Student: The target is a methyltransferase domain-containing protein from Candidatus Marsarchaeota: MSEYYKNGEEKFGRISTWFYSHFSRFFVRELHRVAFEEITRRIDQNVKSVLDIGCGPGSLTLKIAKNAPEVRVYGIDPSPYMIKEANKIAQKNVKFELGSSTLLPPLNFDLIYTVLSFHHWANQEDSLEKIYEHLSGNVFLVFEYNKDSPLFHLNSHSMSKKQFESLKSPFQKLEVRTIGRVVEAIFYKL

The starting design is a 64-residue minibinder: MSDKEHVSALIKQLEAMLKELKEMQKRHDESEDYDDEISDEYSNGIASARRLIRKAKKARKKLQ

Folding the sequences together gives this model.
């Protein structure tokens, strides 16, 4: 790669990162809105347990739990700090625990989802195997920023459709949808 | 990509972001969860995006 192309890509990447970090609260809020709508649409009468992998401080987890009071919602995060913050807002049907994409609670879940976390996982394929083992329902949902959209093209903290499609996976079917600047990957256990 | 082409691509991205911010604000303002502070955040973000677009267009004109 010539120095001219490398320097141009780095400058454009820094400009895009600066713009994204400056406006990040709006995009996080929008991504959480999309995730909330898509997750709650899949919580029907057959869903009694839900796992949020990488729940952070638990604000989205809690919002989902409030929308589905008859469902037990679990949130896990590898950060003890995040779990401490999440437990400040915990309620009857939501539980926050220390965990990771490879260290899930010793339970099975009817629905598993992850929001703005999958792109951080050190071994996404090993994590998919673990998640498959703990999923008693039919879907594992992933929500990320769409790497194929303009402002996220050079951002390493996003996912593309091609990246999801290249993963070796125990799931029988993968559907990748784009919703504005959000990508949703739906892993089906059939 | 030339400097002019880089600035044009930036303007296009900023215009898309401006449109998205307006749509997000409208959706928020029409929601049951309306919050004045959140609406003001969108207004401030929209104003910032407009300022950046103006500056980028002015800079591009100097490259011609």
């Amino acid at each position: 790669m010539s120095e001219y192309y490398k320097n141009g890509e780095e400058k454009f990447g820094r400009i895009s990162t600066w713009f994204y970090s400056h406006f990040s609260r709006f995009f996080v809020r929008e991504l959480h809105r999309v995730a909330f709508e898509e997750i709650t649409r899949r919580i029907d009468q057959n869903v009694k347990s839900v796992l949020d992998i990488g729940c952070g401080p638990g604000s989205l987890t809690l919002k989902i739990a409030k929308n589905a009071p008859e469902v037990r919602v679990y949130g896990i995060d590898p950060s003890p700090y995040m779990i401490k913050e999440a437990n400040k807002i915990a309620q009857k049907n939501v539980k926050f625990e220390l965990g990771s994409s490879t260290l899930l609670p010793p339970l099975n879940f009817d629905l598993i989802y992850t929001v703005l976390s999958f792109h951080h996982w050190a071994n996404q394929e090993d994590s998919l195997e673990k998640i498959y083992e703990h999923l008693s329902g039919n879907v594992f949902l992933v929500f990320e920023y769409n790497k194929d959209s303009p402002l996220f093209h050079l951002n390493s903290h996003s996912m593309s459709k091609k990246q999801f499609e290249s993963l070796k996976s125990p799931f029988q079917k993968l559907e990748v949808r784009t919703i504005g600047r959000v990508v949703e990957a739906i892993f089906y256990k059939l | 990509m030339s400097d002019k082409e880089h600035v044009s691509a930036l303007i296009k991205q900023l215009e898309a972001m401006l449109k998205e911010l307006k749509e997000m604000q409208k959706r928020h303002d029409e929601s049951e969860d309306y919050d004045d502070e959140i609406s003001d955040e969108y207004s401030n973000g929209i104003a910032s995006a407009r300022r950046l677009i103006r500056k980028a267009k002015k800079a591009r004109k100097k490259l011609q």

How does it sit?

Tutor: Two binder helices lie against a largely aromatic, helical surface. The first sets L10, L14, M17, L21 and M24 along target I15, F19, F23, F26 and F27. The second reaches target W18, F23 and F26. Salt bridges link binder E20, R27 and E41 to charged residues nearby. Every structure and outcome here is computed, with no measured affinity behind it.

Student: The first design combines Q13E, R27N, E41Q and G45M. Q13 touches target P150 and L151, R27 pairs with target E30, E41 with target R25 and R29, and G45 grazes target F23 and F26. Gain or loss?

Tutor: A large predicted loss, with no reliable pose. Removing salt bridges or adding bulk at 45 could be responsible, but this design cannot separate them.

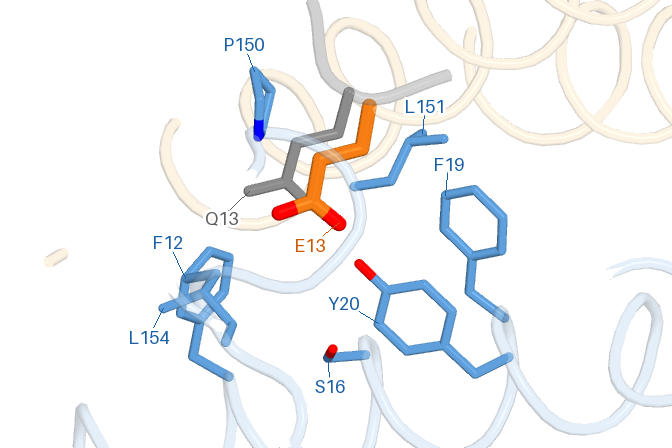
Q13E near target P150 and L151, with the old side chain gray, the new one orange and target residues blue. Only one of the repeated predictions is pictured each time, with dashes for its possible hydrogen bonds; the description keeps to bonds found in a majority of the models.

Student: M17, in the first helix, rests against target F23 and F27. Is M17I better, worse or a tie?

Tutor: Far better in the prediction, and it becomes the running best. Isoleucine keeps both phenylalanines and adds target L151. Its branched, less flexible side chain probably fits this hydrophobic cluster well. Elsewhere, binder S48 gains a hydrogen bond to target H22 and A49 meets target F23, though M24 loses its aromatic contacts.

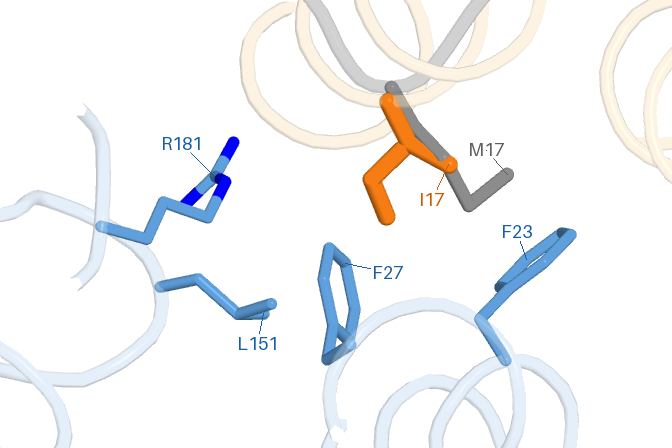
M17I among target F23, F27 and L151.

Student: Take that S48, in the second helix, bonded to target H22. Is S48E a downgrade from the running best?

Tutor: Yes, a predicted downgrade. Glutamate keeps the hydrogen bond and adds contact with target F23, so the contacts don't explain the drop.

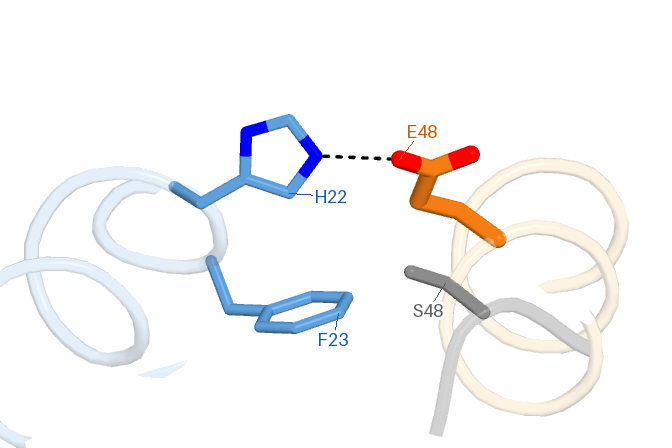
S48E beside target H22 and F23.

Student: Consider I17A, R27Q, Y42W and A49N together. I17 touches target F23, F27 and L151, R27 target E30 and R33, Y42 target F26, and A49 target F23. Is the set neutral?

Tutor: No, it is predicted to be highly detrimental, and no dependable pose emerges. Shrinking 17 and putting a polar amide against a phenylalanine may both weaken the hydrophobic core, though neither is isolated.

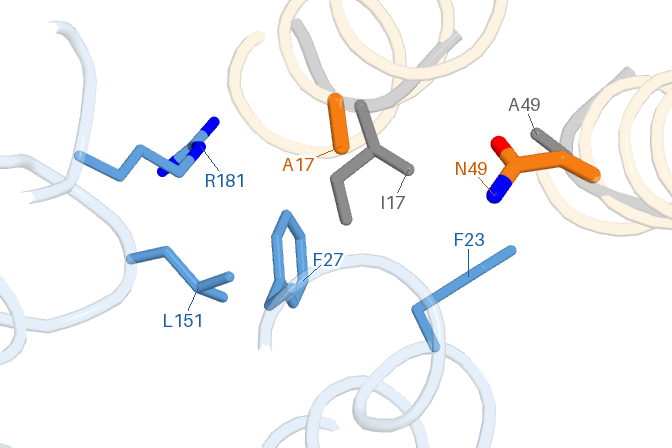
I17A and A49N, overlaid on the earlier pose, near target F23, F27 and L151.

Student: L52, in the second helix, lies against target W18 and F23. Does L52F bind more tightly than the running best?

Tutor: No, about as tightly, by prediction, so leucine stays. The ring touches target W18, F19, H22 and F23, while binder L10 loses target F12. The site seems to accept either large hydrophobic residue.

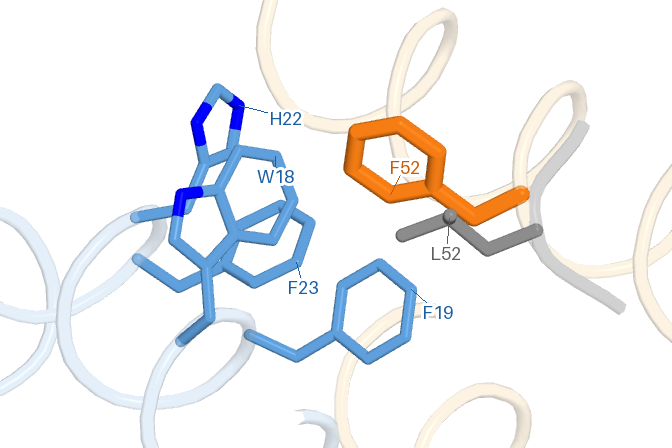
L52F among target W18, F19, H22 and F23.

Student: Now M1S, D3N, R27T and I38V. M1 brushes target Y5, D3 touches target F12, R27 pairs with target E30, and I38 just reaches target R29. Do they raise binding?

Tutor: They don't; they sharply lower predicted binding. V38 settles against target R29, but N3 only skims target F12, and S1 and T27 hold no steady contact. The lost salt bridge is one possible cause among several.

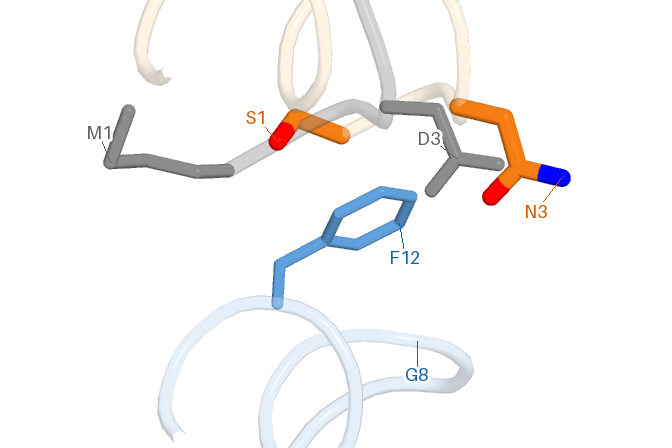
D3N and M1S near target G8 and F12.

Student: L10, in the first helix, is surrounded by target F12, I15, S16 and F19. Is L10Y a gain or a loss?

Tutor: A large computed loss, leaving no trustworthy pose. This enclosed spot probably suits leucine's size and nonpolar surface better than a rigid ring with a hydroxyl.

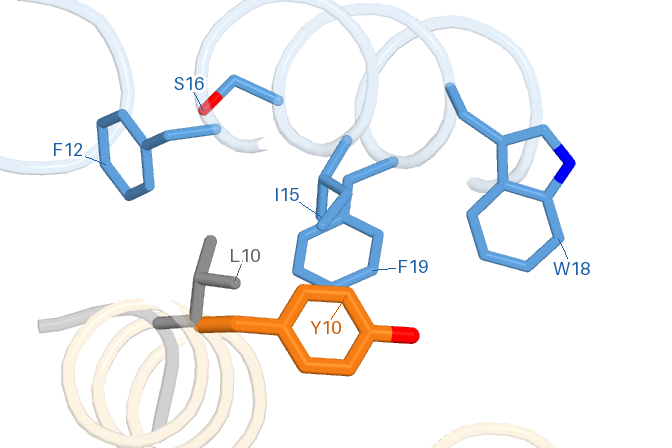
L10Y among target F12, I15, S16 and F19.

Student: E41, in the second helix, forms salt bridges with target R25 and R29. How would you tag E41D?

Tutor: Better, as modelled, so it joins M17I in the running best. Aspartate keeps both bridges and also nestles against target R25 and F26, while binder M24 regains target F26. The shorter acid may let the helix sit closer without giving up the charge pairing.

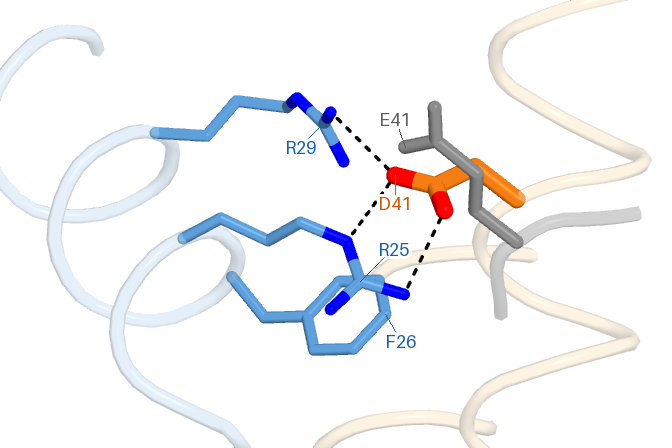
E41D beside target R25, F26 and R29.

Student: With D41 in place, S48 still bonds to target H22. Is S48E a downgrade here?

Tutor: Yes, a large predicted one. Glutamate again holds target H22 and touches target F23. Binder Y42 gains target R29 and D3 loses target F12, which hardly accounts for such a fall.

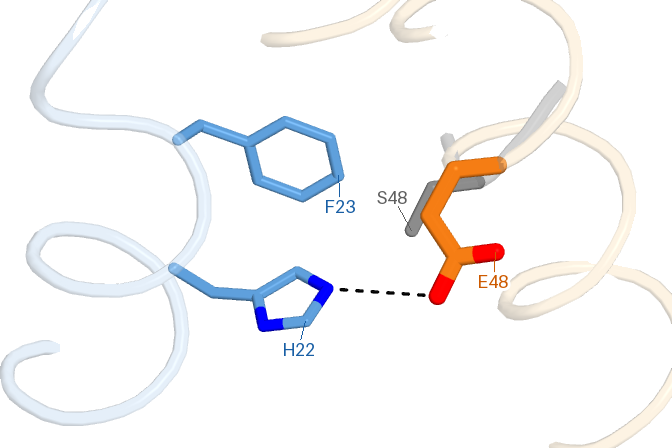
S48E next to target H22 and F23.

Student: What about D3P, L21M, R27F and Y42W? D3 touches target F12, L21 target F23 and F26, R27 target E30 and R33, and Y42 target F26. Is that neutral?

Tutor: No, it is expected to be very detrimental, and the pose becomes uncertain. Phenylalanine cannot form a salt bridge, proline can disturb a helix, and tryptophan needs more room. Any of the four substitutions could contribute.

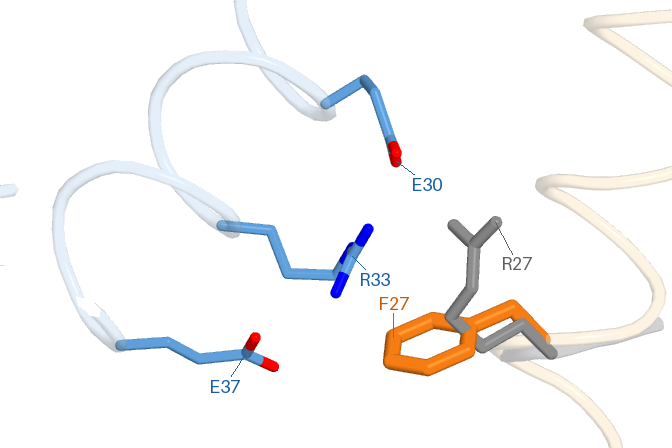
R27F, overlaid on the earlier pose, near target E30, R33 and E37.

Student: Another design has Q13L, E20A, S48E and L52F. Q13 hydrogen-bonds to target S16, E20 pairs with target R181, S48 bonds to target H22, and L52 touches target W18, F19 and F23. Does it bind more tightly?

Tutor: Yes, it is predicted to, and all four enter the running best. L13 lies against target S16 and Y20. A20 still touches target R181, while binder E23 takes over the salt bridge. E48 bonds to target H22 and touches target F23, and F52 keeps the same three aromatic partners.

Alone, S48E hurts and L52F ties in the earlier predictions. The gain may therefore come from the more hydrophobic 13 and 20, or from the combination, but no single substitution can claim it.

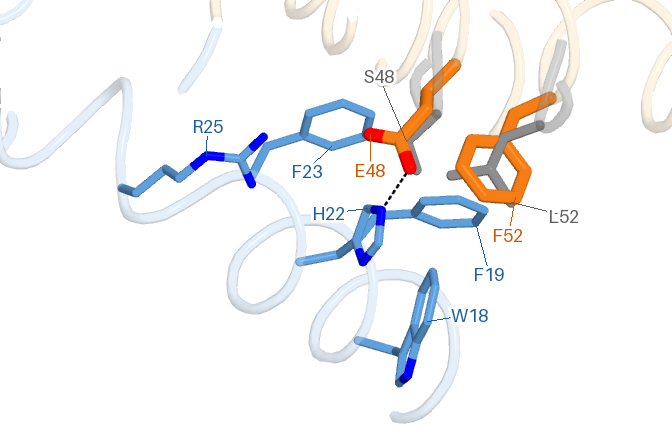
L52F and S48E near target W18, F19, H22 and F23.

Student: G45, in the second helix, makes only glancing contact with target F23 and F26. Does G45W raise binding?

Tutor: It doesn't; predicted binding falls steeply, with no convincing pose. The helix probably passes too close to those rings to admit a tryptophan.

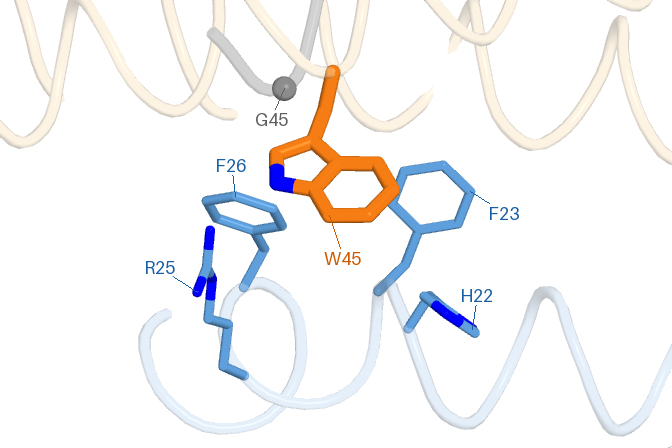
G45W near target H22, F23, R25 and F26.

Student: And G45M, at that same glycine by target F23 and F26: gain or loss?

Tutor: A large predicted loss. Methionine does contact both rings, and binder R27 regains a bridge to target E30. But D41 loses its bridge to target R29, and M1 its backbone hydrogen bond to target E9. Even a flexible side chain may wedge the surfaces apart, so what looks like a gap is probably a point of close approach.

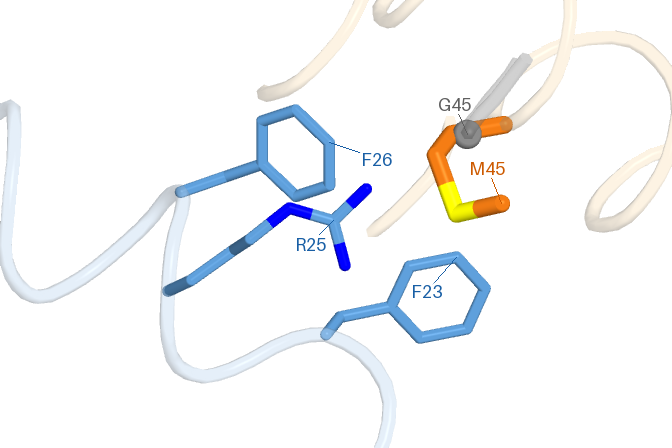
G45M beside target F23, R25 and F26.

Student: F52 sits against target W18, F19 and F23. Is F52A better, worse or a tie?

Tutor: Worse, by prediction. Alanine reaches only target F19, and binder A16 and I17 lose target L151. Since leucine and phenylalanine perform alike here, hydrophobic bulk seems to matter more than aromaticity.

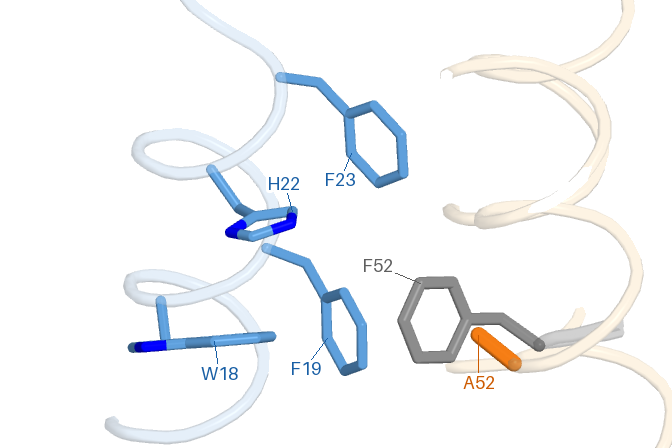
F52A among target W18, F19, H22 and F23.

Student: Take L14M, I17F, G45M and F52V. L14 touches target F19, I17 target F23, F27 and L151, and F52 target W18, F19 and F23, while G45 skims target F23 and F26. A downgrade?

Tutor: Yes, a large computed downgrade, without a reliable pose. G45M is damaging by itself and might suffice, so this says little about the other three.

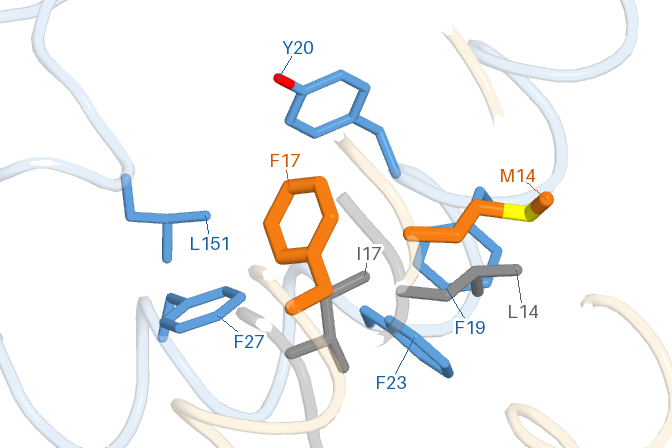
I17F and L14M near target F19, F23, F27 and L151.

Student: Consider L10K, L14F, I17A and F52V. L10 touches target I15 and F19, L14 target F19, I17 target F23, F27 and L151, and F52 target W18, F19 and F23. Is this neutral?

Tutor: No, strongly detrimental in the prediction. F14 spreads across target W18, F19 and F23, but K10 keeps only target I15, A17 touches only target F19, and V52 scarcely reaches target W18. One added ring apparently cannot offset a charge in a hydrophobic site and two shrunken side chains, though their shares are unknown.

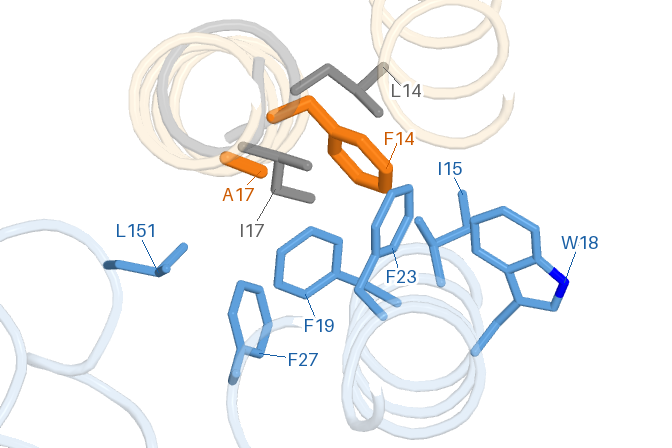
I17A and L14F near target W18, F19, F23 and F27.

Student: Which design is best overall?

Tutor: The one carrying Q13L, M17I, E20A, E41D, S48E and F52 from L52F. It has a confidently modelled interface and is predicted to bind far better than the start: MSDKEHVSALIKLLEAILKALKEMQKRHDESEDYDDEISDDYSNGIAEARRFIRKAKKARKKLQ

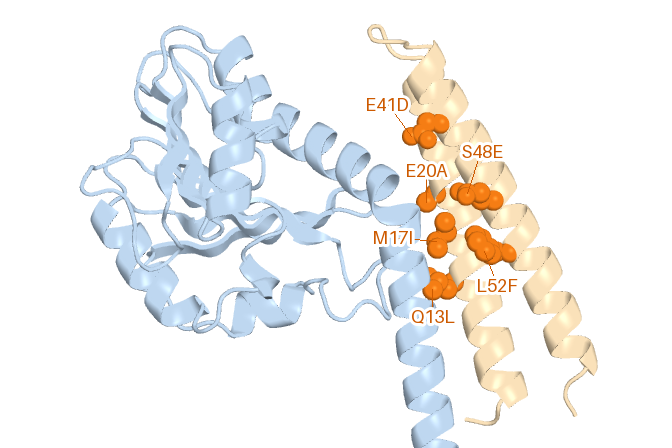
The whole final complex, with the target pale blue, the binder pale orange and side chains that differ from the start as orange spheres.

Student: What does this target want from a binder?

Tutor: The predictions favor well-fitted hydrophobic side chains over target W18, F19, F23, F26 and F27. That means isoleucine at binder 17, which also reaches target L151, leucine at 10, and leucine or phenylalanine at 52. Binder L14, L21, M24, Y42 and A49 complete that surface, although none is tested alone.

At the edge, they favor an acid at 41, preferably aspartate, facing target R25 and R29. L13 and A20 are supported only as part of a group. Every design replacing R27 fares badly, but always with other substitutions, so keeping it is only a precaution.

They disfavor bulk at G45, tyrosine at 10, alanine at 52, and S48E on its own. Extra contacts need not improve predicted binding: the side chain apparently has to fit the space the target leaves.